A small helical binder faces a mixed chemical problem on this Sm-like domain containing protein. The site combines nonpolar side chains and exposed backbone, spread over strands and a helix, with charged loops on either flank. A partner has to cover the nonpolar surface while satisfying the polar groups that it shields from water. All structures and outcomes described here were computed rather than measured.

The target sequence was: MATNLKLIRLISGEELMSEVTAETDTVISIKNPVRVVLMPNKVDPKTPTVGFAPWVEFSEEKDFTIHKAHVIVTMKPVQEFINQYNSMFGGIVSVPTTKLIIPGM

The starting binder, which served as the first parent, was: DRELFEDAKRFFKKIQKRYEEGESFEEAMISALEELKDELGISDRAYKILKKYFKKTANIFLNTYKMFKSREDDEDVASFFVNEFLRVFKKLFQ

The binder presented its third and fourth helices, and the loop between them, to the site. Every replacement was made in the binder, and each trial was compared with the parent, the best design up to that point.

The first trial combined Asn63Asp, Phe68Leu and Lys91Arg. In the third helix, Asn63 had hydrogen-bonded to target Gln84 and Ser87, and Phe68 had covered target Met39, Thr49 and Gly51. Lys91, in the fourth, had paired with target Glu57. The replacements were predicted to make the design bind worse. Asp63 lost target Gln84 and Leu68 kept only target Thr49, while Arg91 preserved the salt bridge. No single cause could be isolated.

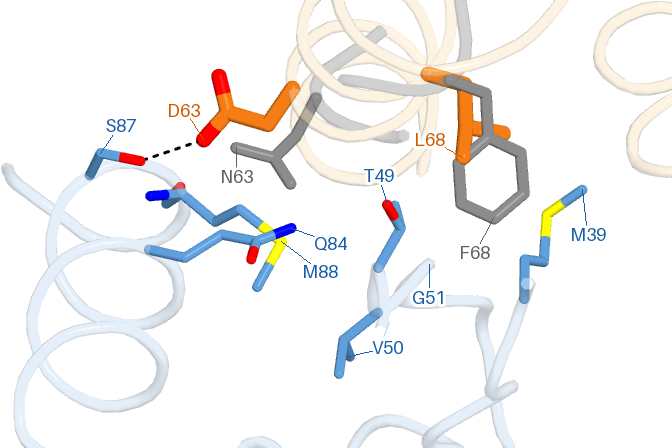
Asn63Asp and Phe68Leu near target Met39, Thr49, Gln84 and Ser87, with old side chains gray, new ones orange and target residues blue. Dashes in these pictures mark polar contacts in a single prediction; the text follows the consensus of the predictions, so the two can differ.

Ile60Val and Lys91Leu were tried next. Ile60 had nestled among target Val34, Phe52, Ala53, Pro54, Met88 and Phe89, and Lys91 had lain along target Glu57 and Phe58. With these replacements, the target was expected to find the binder a far looser partner. Valine no longer reached target Phe89, and leucine could not form the salt bridge. An underfilled pocket and a lost charge pair may both have contributed.

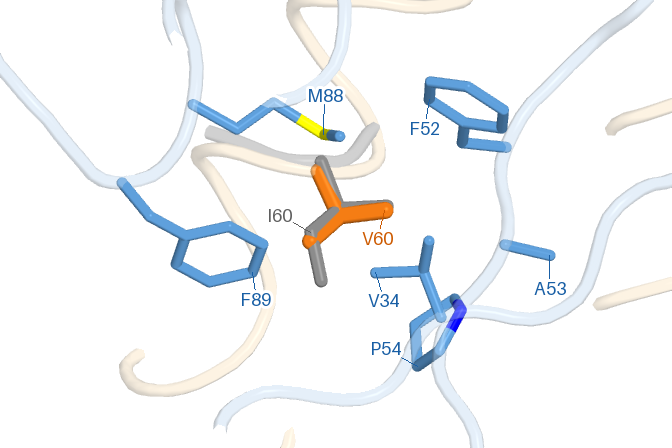
Ile60Val among target Val34, Phe52, Pro54, Met88 and Phe89.

Lys52Tyr, Lys56Phe and Thr64Phe placed aromatic rings along the third helix. Lys52 had paired with target Glu60, Lys56 had bonded to the backbone of target Val56 and Ser59, and Thr64 to that of target Phe52. Predicted binding worsened greatly, and no reliable bound arrangement emerged. Removing these polar anchors, or crowding the target's strand with a ring, might account for it.

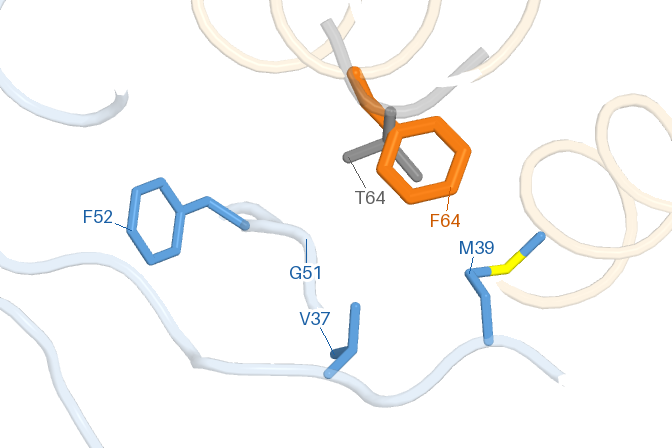
Thr64Phe with target Val37, Met39, Gly51 and Phe52.

The fourth trial introduced Asn63Leu, Asp73Asn and Val88Thr. Asn63 had bonded to the target's helix, the loop residue Asp73 had paired with target Lys42, and Val88 had touched target Phe58. The set made the modelled binder bind worse. Leu63 traded hydrogen bonds for packing against target Phe52, Gln84 and Met88, Asn73 bonded to target Thr49, and Thr88 stayed in place. These exchanges did not clearly explain the decline.

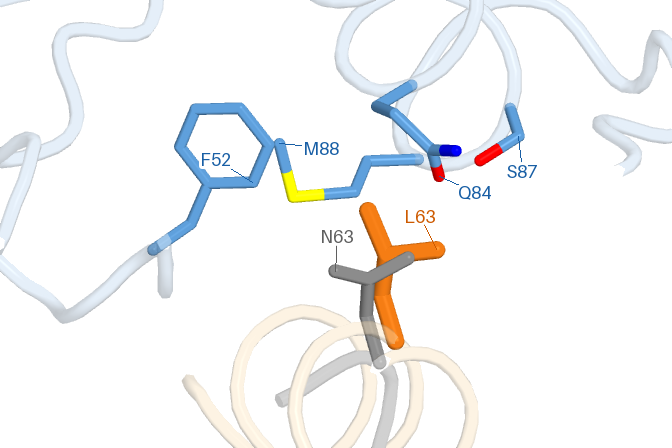
Asn63Leu beside target Phe52, Gln84, Ser87 and Met88.

Thr64Ser, Asp76Leu and Val77Leu followed. Thr64 had rested on target Gly51, Asp76 had met target Met39 and Lys42, and Val77 had no lasting partner. The target was predicted to find this an essentially unchanged partner, and the parent stood. Ser64 kept the bond to target Phe52, suggesting that the hydroxyl mattered more than the methyl. Leu76 exchanged a salt bridge for packing on target Thr49.

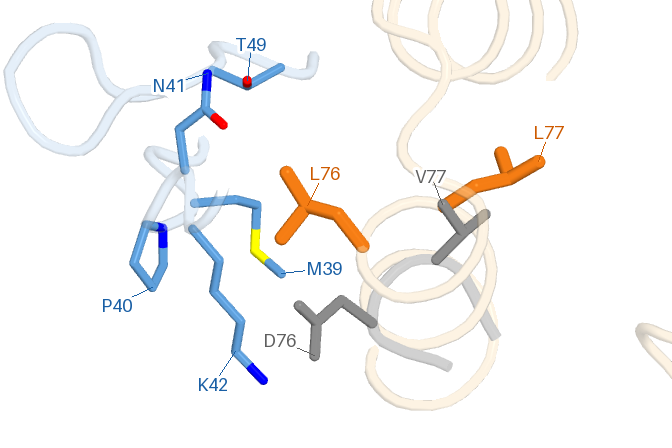
Asp76Leu and Val77Leu with target Met39, Lys42 and Thr49.

The sixth trial paired Lys56Arg with Thr57Ser. Lys56 had bonded to the backbone of target Val56 and Ser59, and Thr57 had touched target Pro54. Predicted binding improved, and this design became the parent. Arg56 bonded to the backbone of target Glu57 and Ser59 and lay against Glu60, while Ser57 kept the proline contact. The broad guanidinium group plausibly suited this acidic loop, although neither replacement was tested alone.

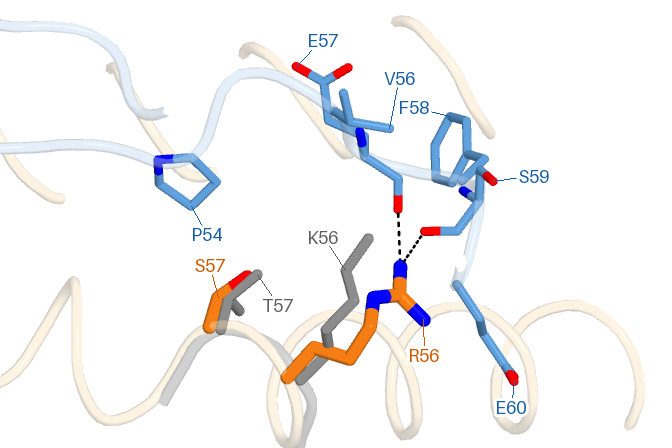
Lys56Arg and Thr57Ser beside target Pro54, Glu57, Ser59 and Glu60.

Ile49Val was then combined with Asp76Leu. Ile49 had leaned on target Phe58, and Asp76 had paired with target Lys42. The pair made little difference to computed binding and was not retained. Valine still reached the ring, and leucine again covered target Met39 and Thr49, perhaps offsetting the lost charge pair.

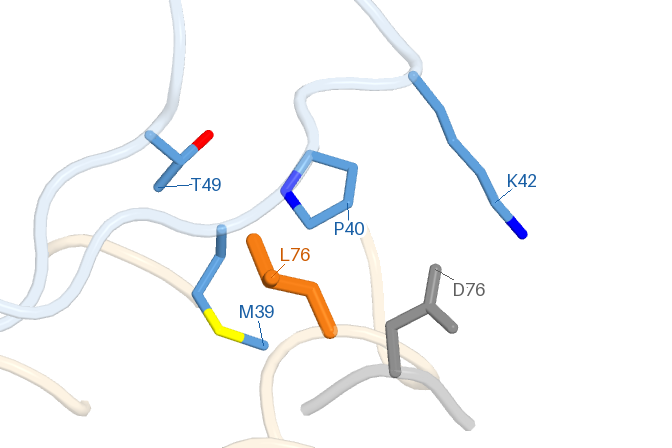
Asp76Leu near target Met39, Pro40, Lys42 and Thr49.

The eighth trial comprised Phe68Ile, Phe80Val and Lys91Trp. Both phenylalanines had touched target Met39, Phe80 had also reached target Val37, and Lys91 had paired with target Glu57. The target was expected to find this a much looser partner. Ile68 kept only target Thr49, Val80 only Met39, and Trp91 only Phe58. Shrinking both rings together probably uncovered the target's strands, compounding the loss of the salt bridge.

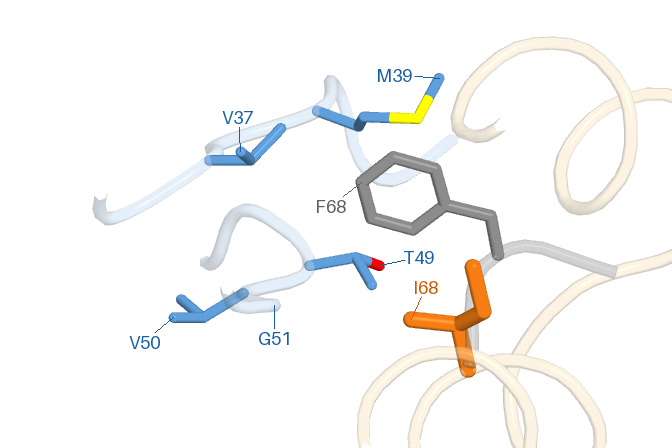
Phe68Ile with target Val37, Met39, Thr49 and Gly51.

Lys52Glu, Arg71Gly and Lys91Leu each removed a positive charge. The lysines had paired with target Glu60 and Glu57, respectively, and Arg71 had bonded to target Asn41 and Thr47. Modelled binding worsened. Glu52 and Gly71 made no persistent contacts, and Leu91 offered only packing, so weaker polar attachment on both flanks was a likely cause.

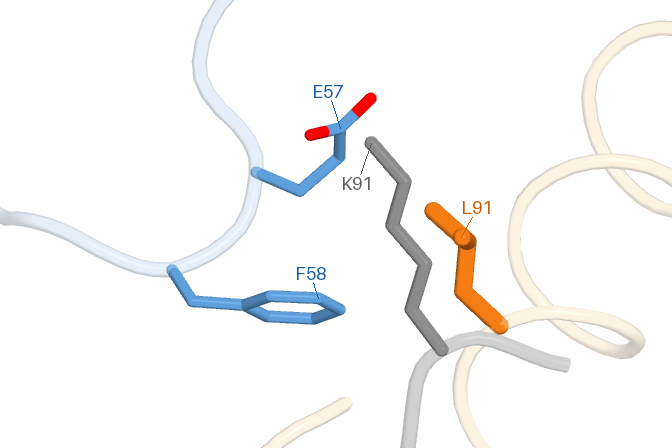
Lys91Leu beside target Glu57 and Phe58.

The tenth trial joined Phe61Leu to Arg87Ser. Phe61 had touched target Pro54, and Arg87 had paired with target Glu14 and Glu57 while lying close to target Arg35. The replacements left predicted binding about the same and were set aside. Leu61 still met the proline, whereas Ser87 only grazed target Glu57. Relief of repulsion between the arginines may have balanced the lost salt bridges.

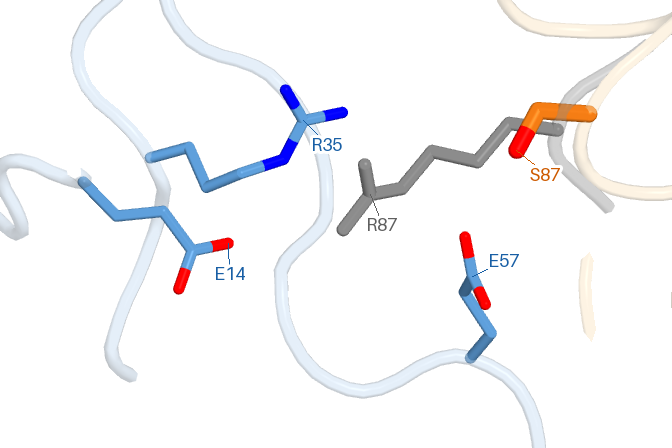
Arg87Ser near target Glu14, Arg35 and Glu57.

Ser57His, Phe68Ile and Glu84Ala came next. Ser57 had touched target Pro54, Phe68 had covered target Met39, Thr49 and Gly51, and Glu84 had paired with target Arg35. The target was expected to find this much the same partner, so the parent remained. Ile68 retained only target Met39 and Ala84 made scant contact, but His57 added a bond to the backbone of target Val56, possibly in compensation.

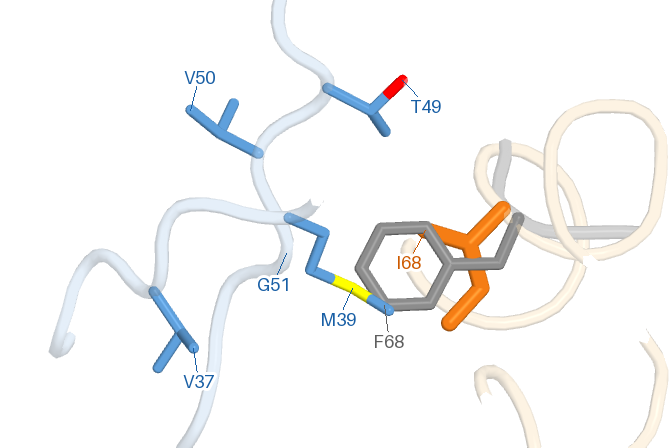
Phe68Ile beside target Met39, Thr49, Val50 and Gly51.

The twelfth trial introduced Tyr47Phe, Asn63Val and Asp76Gly. Tyr47 had no stable target contact, Asn63 had bonded to target Gln84, and Asp76 had paired with target Lys42. Computed binding improved, and all three passed into a new parent. Phe47 remained uninvolved, Val63 packed against target Gln84 and Met88, and Gly76 only brushed target Met39. Elsewhere, binder Arg71 gained a salt bridge to target Asp44. A compact nonpolar residue may have suited the target's helix, and removing the aspartate may have let its loop settle, but these effects were not separated.

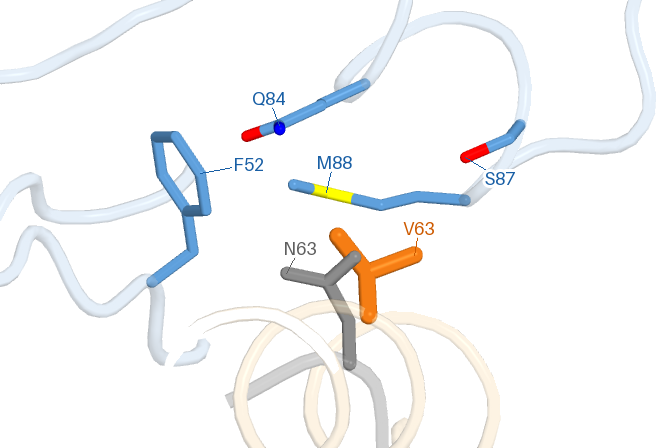
Asn63Val beside target Phe52, Gln84, Ser87 and Met88.

Tyr53Phe and Thr64Ser trimmed residues that had touched target Pro54 and Glu57, and target Gly51 and Phe52, respectively. The pair made no appreciable difference to predicted binding and was not kept. Phe53 preserved the ring's contacts and Ser64 the backbone bond, so the deleted hydroxyl and methyl appeared dispensable.

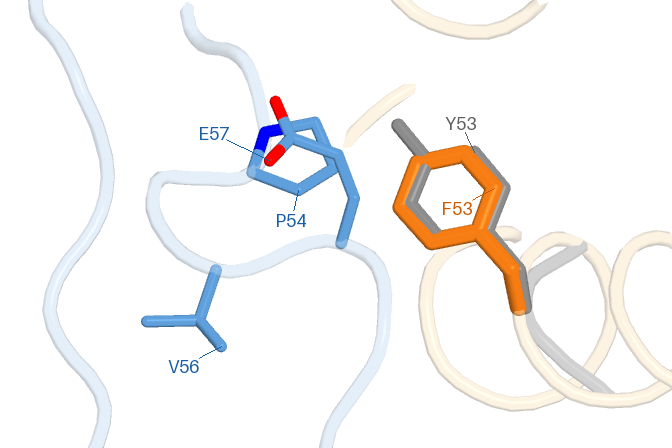
Tyr53Phe against target Pro54, Val56 and Glu57.

The fourteenth trial combined Asn59Ser with Gly76Asp. Asn59 had bonded to the backbone of target Met88, and Gly76 had scarcely met target Met39. The target was predicted to find this a looser partner. Ser59 kept its bond, but Asp76 did not regain its earlier salt bridge, and binder Arg71 lost target Asp44. The restored carboxylate may have disturbed the arginine's hold on that loop.

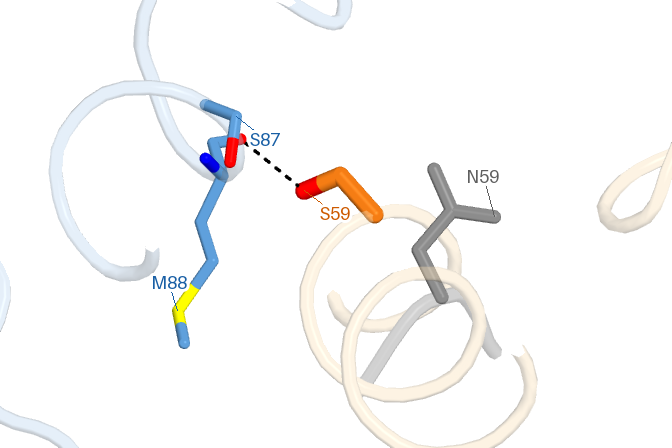
Asn59Ser beside target Ser87 and Met88.

Lys52Glu, Val63Ile and Gly76Glu were then tested. Lys52 had paired with target Glu60, Val63 had rested on target Gln84 and Met88, and Gly76 had grazed target Met39. Modelled binding worsened. Ile63 additionally touched target Ser87 and Glu76 bonded to the backbone of target Lys42, but Glu52 now faced a like charge, and binder Arg71 again lost target Asp44. Either added acid could have been responsible.

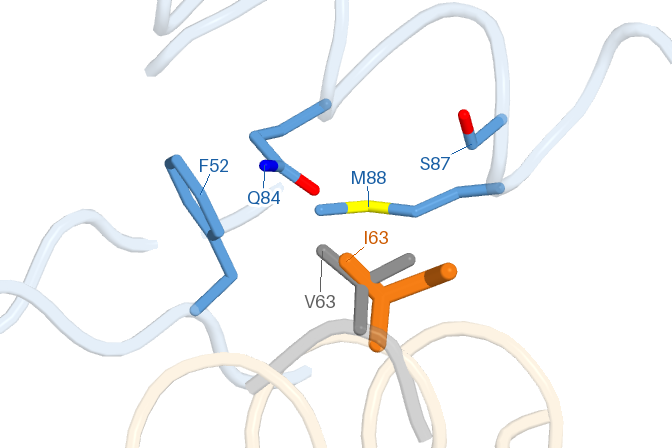
Val63Ile with target Phe52, Gln84, Ser87 and Met88.

The sixteenth trial paired Phe61Tyr with Thr64Ser, at positions touching target Pro54 and target Gly51 and Phe52, respectively. The replacements left computed binding essentially unaltered, and the parent stood. Tyr61 stayed on the proline and Ser64 kept its backbone bond, suggesting that both preserved what mattered.

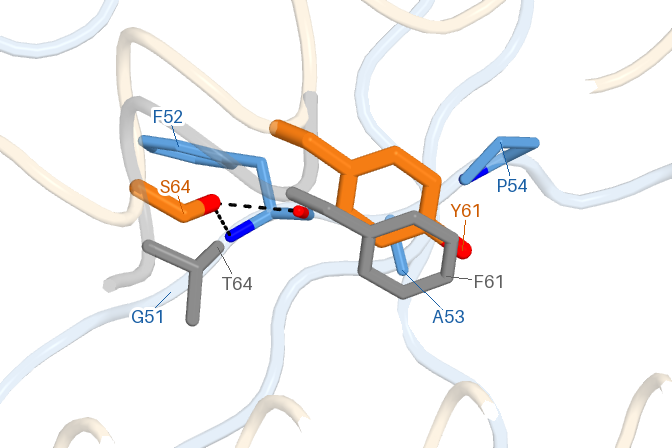
Thr64Ser and Phe61Tyr along target Gly51, Phe52, Ala53 and Pro54.

Ile49Val and Tyr53Asn followed. Ile49 had touched target Phe58, and Tyr53 had covered target Pro54 and Glu57. The target was expected to find this a looser partner. Val49 kept its contact, whereas Asn53 lost the proline. Since Val49 and Phe53 had each been tolerated earlier, removal of the ring was the likelier cause.

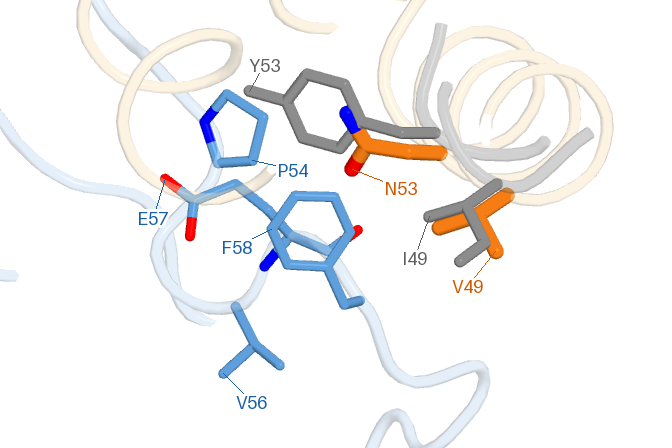
Tyr53Asn and Ile49Val near target Pro54, Glu57 and Phe58.

The eighteenth trial combined Ile60Leu and Arg87His. Ile60 had filled the pocket extending to target Phe89, and Arg87 had paired with target Glu14 and Glu57. Predicted binding worsened sharply. Leu60, like valine before it, missed target Phe89, and His87 made only a hydrogen bond to target Glu57. Because serine had been tolerated at binder position 87, the altered branching in the pocket was the stronger suspect.

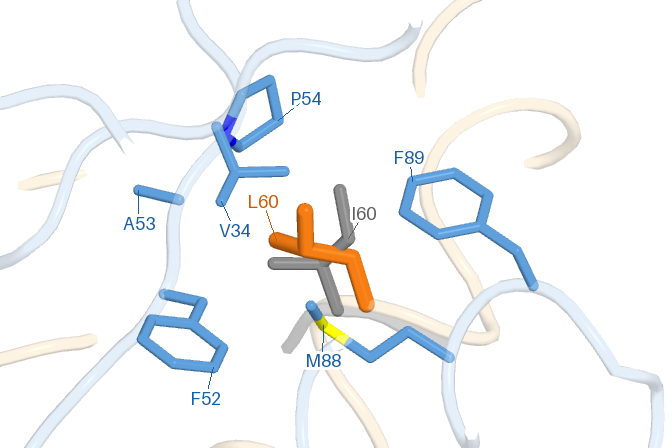
Ile60Leu among target Val34, Phe52, Pro54, Met88 and Phe89.

Asn59Asp was tried with Phe68Ile. Asn59 had bonded to the backbone of target Met88, and Phe68 had covered target Met39 and Thr49. The pair made little difference to modelled binding and was not adopted. Asp59 lost the bond but still touched the methionine, and Ile68 kept only target Thr49. New contacts between binder Glu72 and that threonine may have compensated.

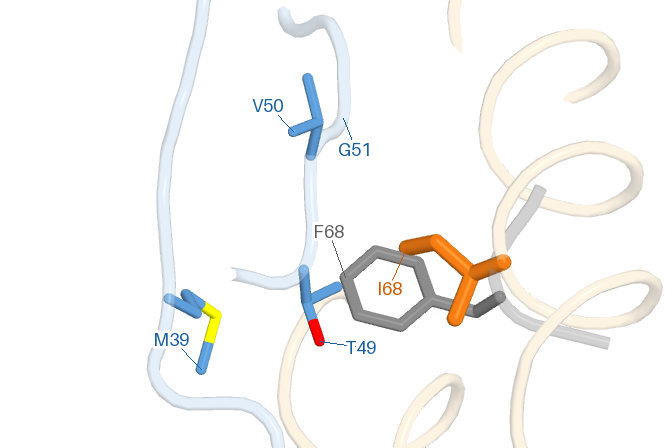
Phe68Ile near target Met39, Thr49, Val50 and Gly51.

The best design overall came from the twelfth trial and carried Tyr47Phe, Lys56Arg, Thr57Ser, Asn63Val and Asp76Gly. It was predicted to bind far better than the starting binder, with a confidently modelled interface.

Its sequence was: DRELFEDAKRFFKKIQKRYEEGESFEEAMISALEELKDELGISDRAFKILKKYFKRSANIFLVTYKMFKSREDDEGVASFFVNEFLRVFKKLFQ

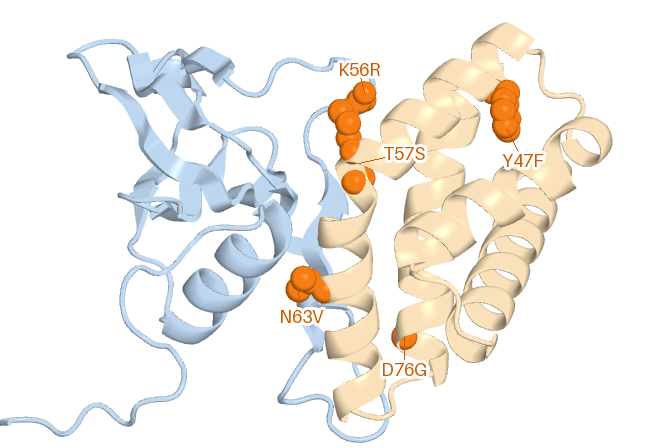
The whole final complex, with the target pale blue, the binder pale orange and side chains that differ from the start as orange spheres.

Although most replacements were judged only in combination, the predictions favored a closely fitted nonpolar center. They preferred isoleucine at binder position 60, reaching target Phe89, an aromatic ring at 53 over target Pro54, and a small hydroxyl-bearing residue at 64 for the backbone of target Phe52. Valine at binder position 63 and glycine at 76 accompanied a predicted gain. On the flanks, the predictions favored positive side chains: binder Lys52, Arg56 and Lys91 at the loop bearing target Glu57 and Glu60, and binder Arg71 near target Asp44. Binder positions 49, 57, 61, 68 and 87 allowed some latitude. The changes to avoid, by the same predictions, were reshaping binder Ile60, replacing Lys91, shrinking Phe68 and Phe80 together, putting acids at 52 or 76, and exchanging the third helix's polar anchors for bulky rings.